Engineer: The target is a Streptomyces N-acetyltransferase: MSSEEQVPVTEQLIDNIDQGRFELCRDDDLVGWLYYTHLKPNRYALRHTEVEMSHRHEGVGGALVRRVFDEIRARGGTITAICPFVVDYLSRTTAHADLVDARHPGYSDRAAAESARVAAGG

The starting binder is a nanobody: QVQLQESGGGLVQPGGSLRLSCAASGSSISNAFVGWYRQAPGKQREPVAISDIFGNTDYAEPVKGRFTISRDNAQNKVYLQMNSLKPEDTAVYYCWLESAFSPGESWGQGTQVTVSS

Folding the sequences together gives this model.
């Protein structure tokens, strides 16, 4: 019998401080993670988003970013948007404008973030 | 694959100054967060100063106003100017680098700073 039979999907965000990443788990499977850096406890530079290969096209990336934003907001924090996926997510709505750090916003343009990412990887 | 090598540590009297240097090889620091951490005996390693890829800097509260991080992207070096040193600043200082767009961080071997009369 499959686990989808009458059992709702459980989704949990875990802060893996040792690896500097937020981890999204669904039914105890690690499905996505987002690396961060911060010197101060309230400012998070969101650097890199990964989605487990077998869970692609299941809305993991969006869910991960939303959960991370909710968690950082609950901590009273702000973000610096570096990861192109995060920059793109922010560009699609104004709902999270208050979360972007006023002094250290990062990239506001996905193309700029993507170009920088490519240059850094080359 | 990024390698970091610190220099400039030593023994200094309270109120004195030191400048730490960190040479990076294997990748450009232009696309990385760079910084300095320190670890005093019996304590956890703690952040001291960070420089991001946009040129912004952040400092731990105990060193704010006394320490200055800088970077030279052309020479692939990171510096920490330490002024008005106090005995509480005694620690091993580690150069640190973290890729801005991918997982991965690198640490130097550390350089001892001792502030004592």

Where do they meet?

Analyst: Every structure and effect here comes from computational prediction, not measurement. Numbering runs sequentially along each chain, not by an antibody scheme. The site spans target strands carrying Y35, T37, L39, R43, R47 and H48, loops carrying K40, I82, H104 and Y107, and a helix around A116 to A120. All three of the nanobody's binding loops, the CDRs, touch it.

Engineer: Should I expect N56→Y + S102→G to boost binding?

Analyst: Yes, a boost is likely, and this mutant becomes the best design so far. In CDR2, N56 touches only target H104, while the larger tyrosine also reaches R43. In CDR3, glycine keeps serine's backbone hydrogen bond to target R47. Binder Y59 gains a backbone bond to target K40, though binder D58 loses its salt bridge to R43. The two mutations' contributions can't be separated.

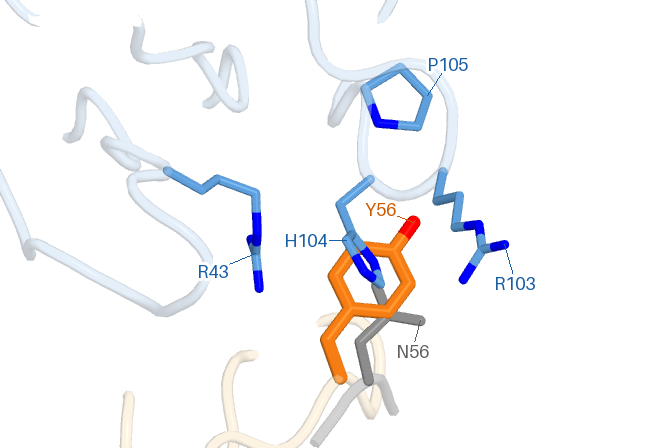
N56→Y beside target R43 and H104, with the old side chain gray, the new one orange and target residues blue. Throughout, dashed lines are the polar contacts of just the one model drawn; the text counts only contacts that most of the models share.

Engineer: Is S30→G + F54→L likely to strengthen binding?

Analyst: No, it probably weakens it. CDR1 position 30 has no steady contact either way. In CDR2, F54 lies against target I82, G106 and Y107, and leucine misses I82. Binder Y59's bond to target K40 also goes. The smaller side chain may cover this nonpolar patch less well.

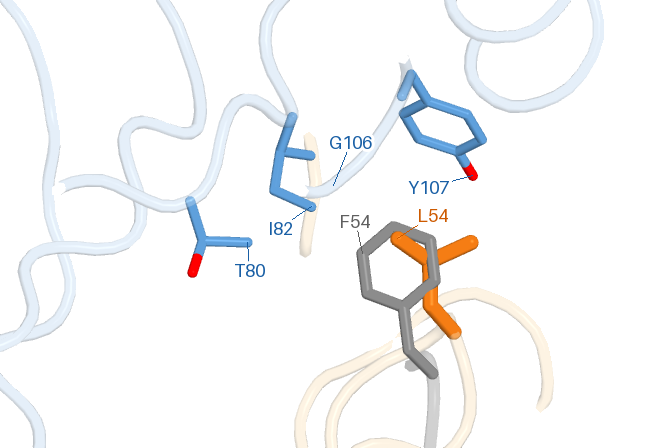
F54→L with target I82, G106 and Y107.

Engineer: What happens to binding if we go with I53→R?

Analyst: Predicted binding gets much weaker. CDR2's I53 rests against target Y107, and with arginine there is no reliable bound structure. A long, charged side chain plausibly suits that hydrophobic spot poorly.

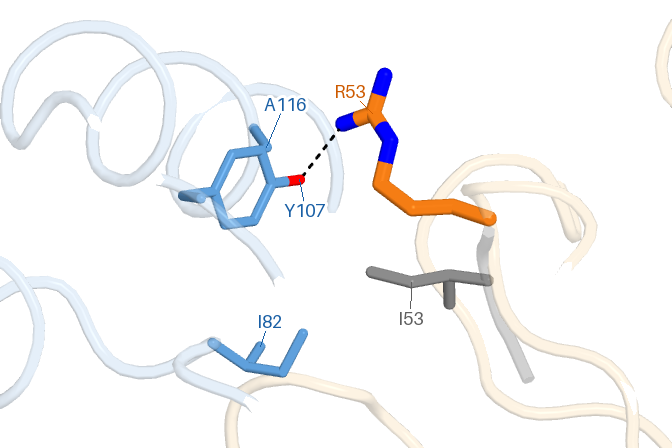
I53→R near target I82, Y107 and A116.

Engineer: Should I expect Y56→T + A100→D to boost binding?

Analyst: No, expect a steep decline. The complex can't be modelled confidently. Threonine removes the ring lying on target R43 and H104, and aspartate puts a charge where CDR3's A100 just grazes target R47 and I82. Either could be responsible.

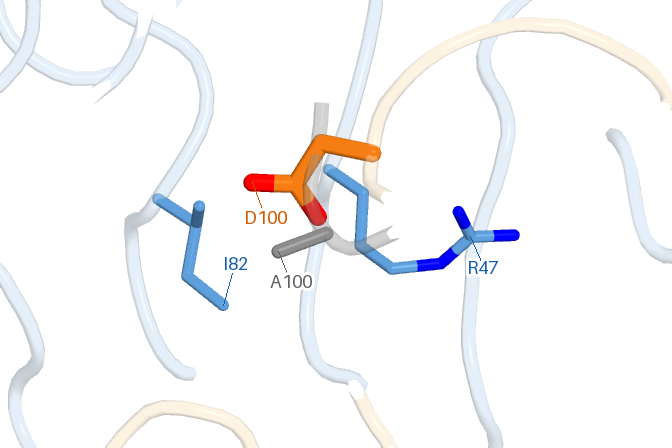
A100→D laid onto the earlier design's pose, near target R47 and I82.

Engineer: Is F33→Q + Y56→D likely to strengthen binding?

Analyst: No, it probably weakens it greatly. CDR1's F33 spans target T37, A45, R47 and I82, while glutamine keeps only T37, adding a hydrogen bond there. D56 hydrogen-bonds to target H104 but leaves R43, and binder Y59 loses target K40. The new polar bonds apparently can't repay the packing of two rings.

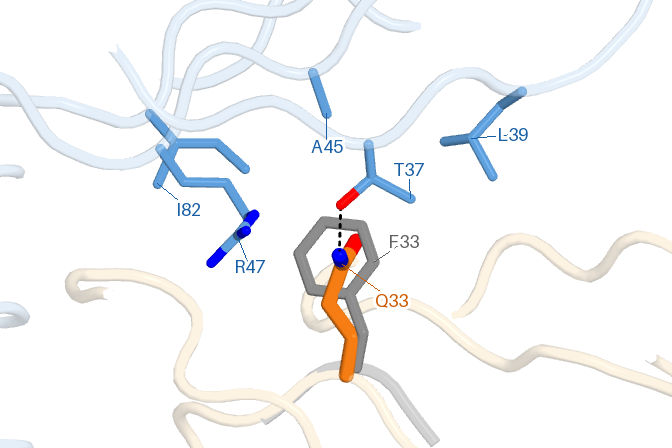
F33→Q among target T37, A45, R47 and I82.

Engineer: What happens to binding if we go with F101→E?

Analyst: It is predicted to fall sharply. CDR3's F101 nestles among target I82, P84, Y107, A116, R117 and A120, with its backbone bonded to H48. Glutamate yields no trustworthy complex, probably because burying a charge in this largely nonpolar pocket is costly, even near an arginine.

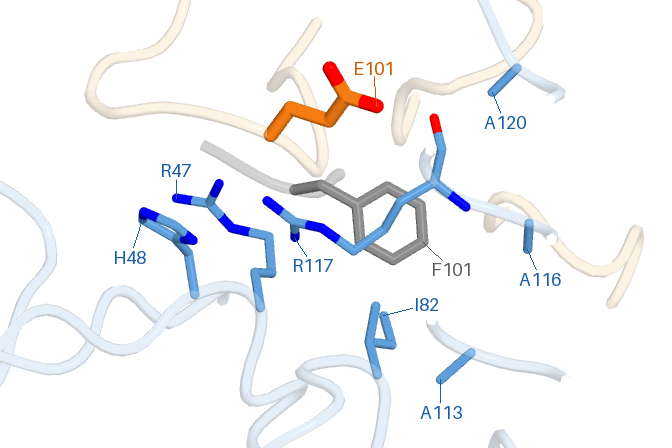
F101→E with target I82, A116, R117 and A120.

Engineer: Should I expect N31→Q + F33→L to boost binding?

Analyst: No, expect a decline. In CDR1, glutamine touches target A120 just as asparagine does. L33 holds target T37 and R47 but gives up A45 and I82, which may be the cost. Binder D58 regains target R43 and binder W96 touches T37, but binder Y59 loses K40.

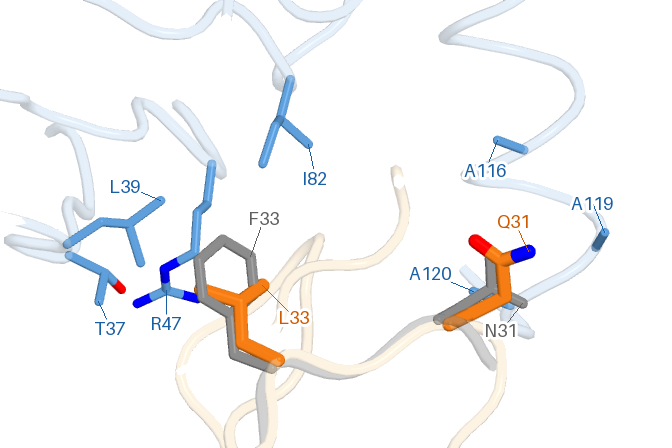
F33→L and N31→Q with target T37, R47, I82 and A120.

Engineer: Is F33→H likely to strengthen binding?

Analyst: No, it probably weakens it. Of phenylalanine's partners on the target, histidine keeps T37 and loses A45, R47 and I82. With this mutation isolated, a ring alone seems insufficient: size and nonpolar character appear to matter.

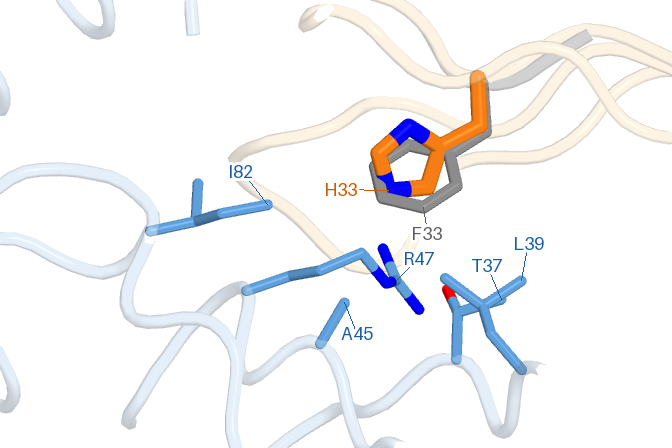
F33→H among target T37, A45, R47 and I82.

Engineer: What happens to binding if we go with G102→P?

Analyst: Binding is expected to get much weaker. G102 bonds to target R47 through its backbone, and the proline mutant has no dependable placement on the target. Proline lacks a backbone NH and restricts the chain's angles, so it may disrupt this stretch of CDR3.

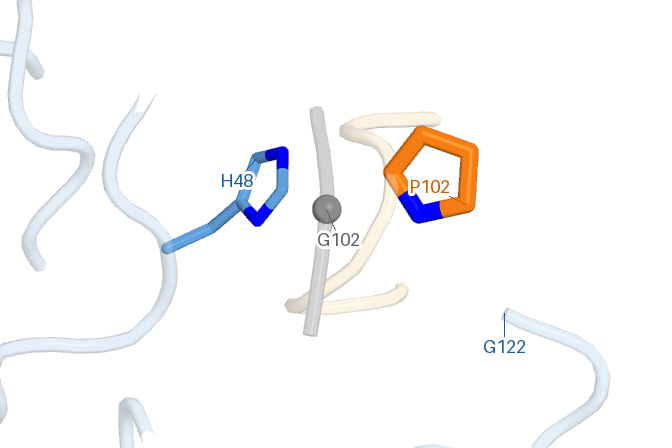
G102→P laid onto the earlier design's pose, near target H48 and G122.

Engineer: Should I expect F101→W + G102→N to boost binding?

Analyst: No, expect a large decline. No convincing complex emerges. Tryptophan may be too bulky for the target pocket that holds F101, or asparagine may disturb the backbone bond from position 102 to target R47. This pair can't tell us which.

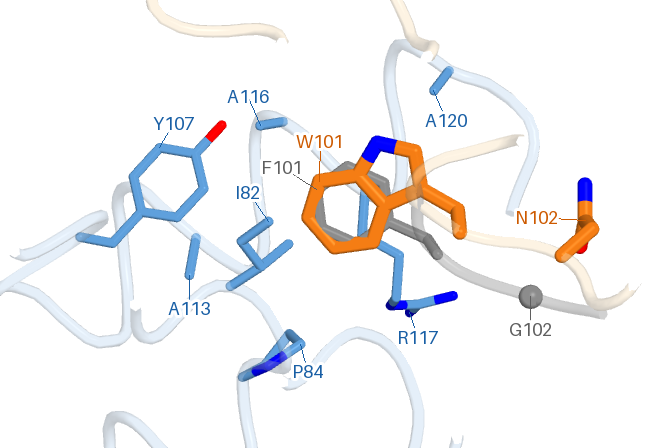
F101→W and G102→N with target I82, P84, Y107 and R117.

Engineer: Is Y56→T + S99→R likely to strengthen binding?

Analyst: No, it probably weakens it. T56 keeps target H104 but not R43. In CDR3, R99 preserves serine's backbone bond to target R47, yet brings positive charge near it, which may be unfavorable. Binder F101 also loses its bond to target H48 and its contact with A120.

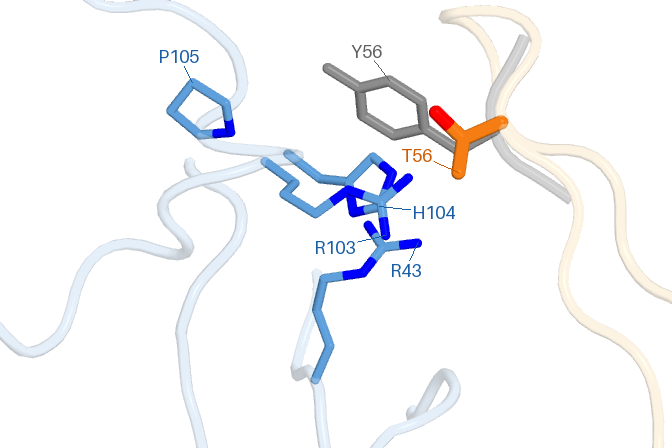
Y56→T beside target R43 and H104.

Engineer: What happens to binding if we go with Y59→L + F101→M?

Analyst: The prediction is much weaker binding. In CDR2, Y59's backbone bond to target K40 dwindles to a glancing contact with leucine. M101 keeps the bond to target H48 and much of the pocket, but misses P84 and Y107. A flexible chain may fill it less well than a flat ring, though either mutation could contribute.

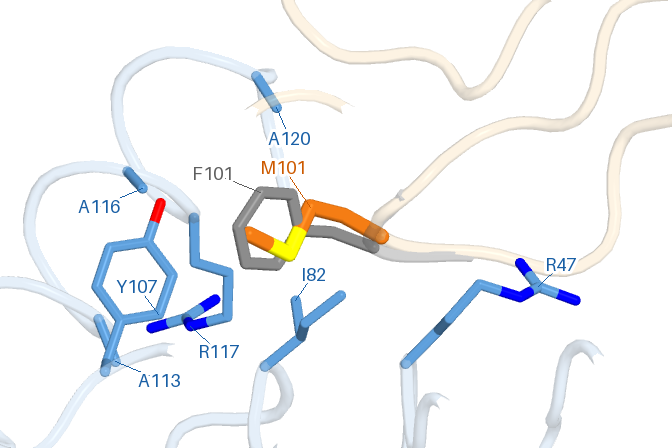
F101→M with target I82, Y107, A116 and R117.

Engineer: Should I expect D52→T + Y56→F to boost binding?

Analyst: No, expect a big drop. CDR2's D52 forms a salt bridge with target R43, whereas threonine only brushes L39. F56 keeps target H104 but also loses R43. Binder D58 picks up salt bridges to target K40 and R43, but binder F33, I50 and Y59 each lose a contact, suggesting a broader shift in fit.

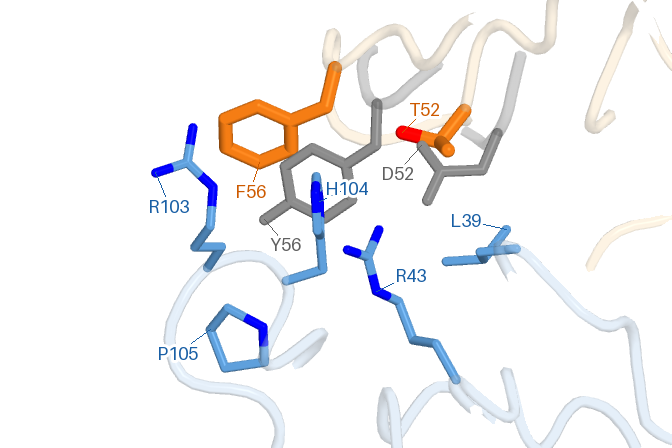
Y56→F and D52→T with target L39, R43 and H104.

Engineer: Is F33→I + F54→G likely to strengthen binding?

Analyst: No, it probably weakens it severely. The binding arrangement becomes too uncertain to read contacts from. Both phenylalanines lean on target I82, so swapping one for a branched chain and the other for no side chain plausibly strips much of the hydrophobic contact.

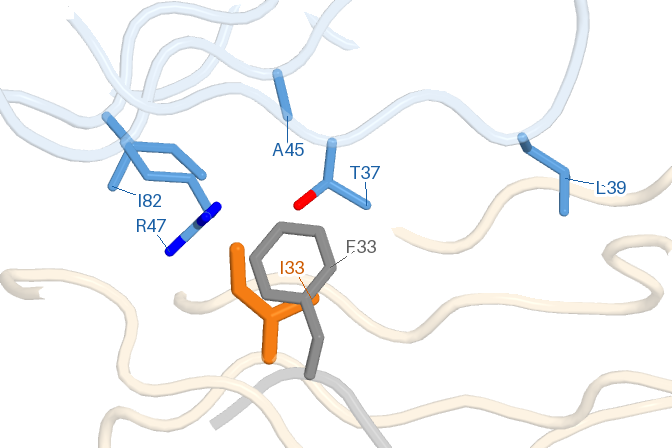
F33→I among target T37, A45, R47 and I82.

Engineer: What happens to binding if we go with P103→T?

Analyst: Modelled binding gets far weaker. Both residues sit against target Y35, and the only contact lost is binder Y59's bond to target K40. That hardly explains so large a drop. Proline may be holding CDR3 in shape.

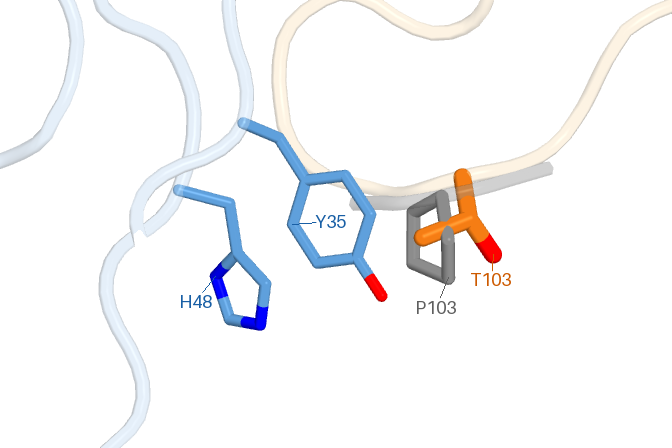
P103→T near target Y35 and H48.

Engineer: Should I expect N31→H to boost binding?

Analyst: Yes, a boost is likely, and this mutant is now the best design so far. Asparagine touches only target A120, while histidine reaches A116, A119 and A120. Those small alanines leave an open helix face, which a flat ring can probably cover better.

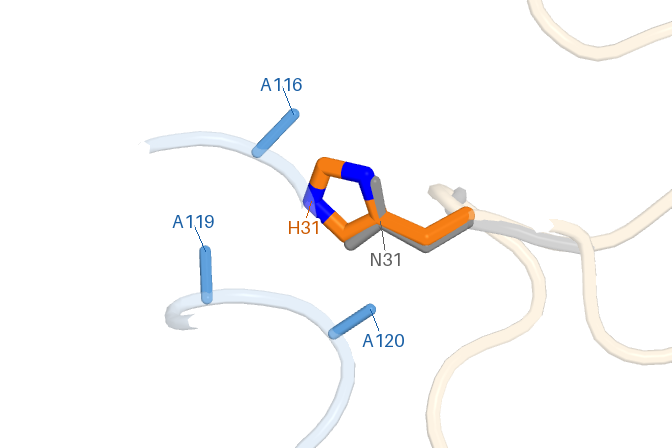
N31→H against target A116, A119 and A120.

Engineer: Is D58→E + S99→E likely to strengthen binding?

Analyst: Yes, likely, so both mutations join the best design so far. Like aspartate, CDR2's E58 touches target L39 and K40 and bonds to K40's backbone. E99 keeps the backbone bond to target R47. Binder Y56 now packs against target L39 and R43 and also bonds to K40's backbone. Against that, binder H31 loses target A116, binder I53 loses I82, and binder D52 loses its R43 salt bridge. The better seating of Y56, or extra negative charge near target R47, may explain the gain, but neither mutation is isolated.

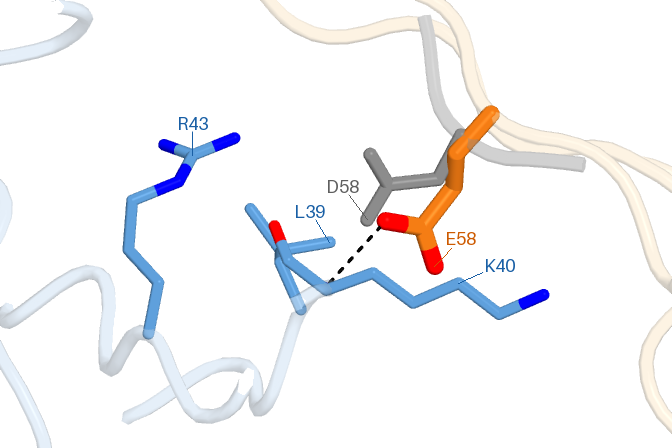
D58→E with target L39, K40 and R43.

Engineer: What happens to binding if we go with F33→M + G102→Y?

Analyst: It is predicted to weaken greatly. Y102 keeps the backbone bond to target R47, hydrogen-bonds to R117 and packs on R117, A120 and G121. But M33 only skims target L39, A45 and I82, and binder Y56 and E58 lose their bonds to target K40. The new contacts apparently don't offset a looser fit elsewhere.

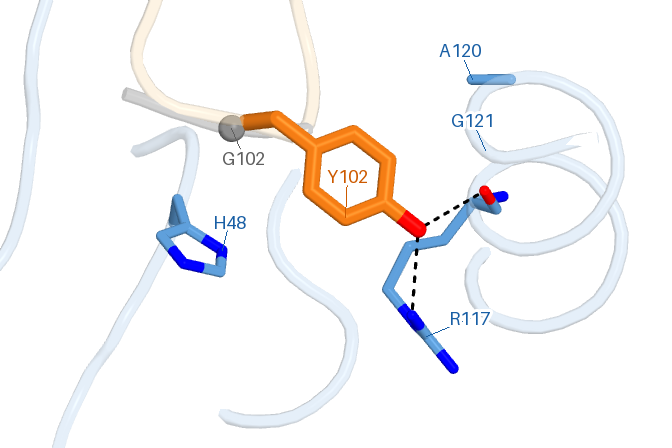
G102→Y with target R117, A120 and G121.

Engineer: Which design comes out best overall?

Analyst: The one carrying N31→H + N56→Y + D58→E + S99→E + S102→G. Its interface is modelled with confidence, and it is predicted to bind far better than the start.

Its sequence is: QVQLQESGGGLVQPGGSLRLSCAASGSSISHAFVGWYRQAPGKQREPVAISDIFGYTEYAEPVKGRFTISRDNAQNKVYLQMNSLKPEDTAVYYCWLEEAFGPGESWGQGTQVTVSS

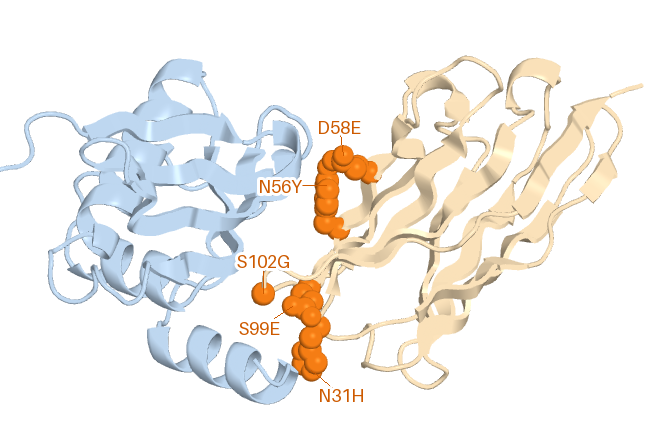
The whole final complex, with the target pale blue, the binder pale orange and side chains that differ from the start as orange spheres.

Engineer: What does this target want from a binder?

Analyst: The predictions favor phenylalanines around target I82: binder F33 on the strands, F101 in the pocket beside the helix, and F54 against target Y107, with nonpolar I53 next door. At the edges they favor histidine at binder position 31 on the alanine-rich helix, and tyrosine at 56 across target L39, R43 and H104.

They also favor acidic residues on this basic surface, with binder E58 beside target K40, and E98 and E99 by target R47, where E98 makes a salt bridge. CDR3's backbone bonds to target R47 and H48 appear best supported with glycine at 102 and proline at 103.

They disfavor arginine at binder position 53, glutamate at 101, proline at 102 and threonine at 103. Every mutant replacing F33, F54, Y56 or F101 also fares worse, though many carry a second mutation. Avoid trading that broad aromatic packing for a few new hydrogen bonds.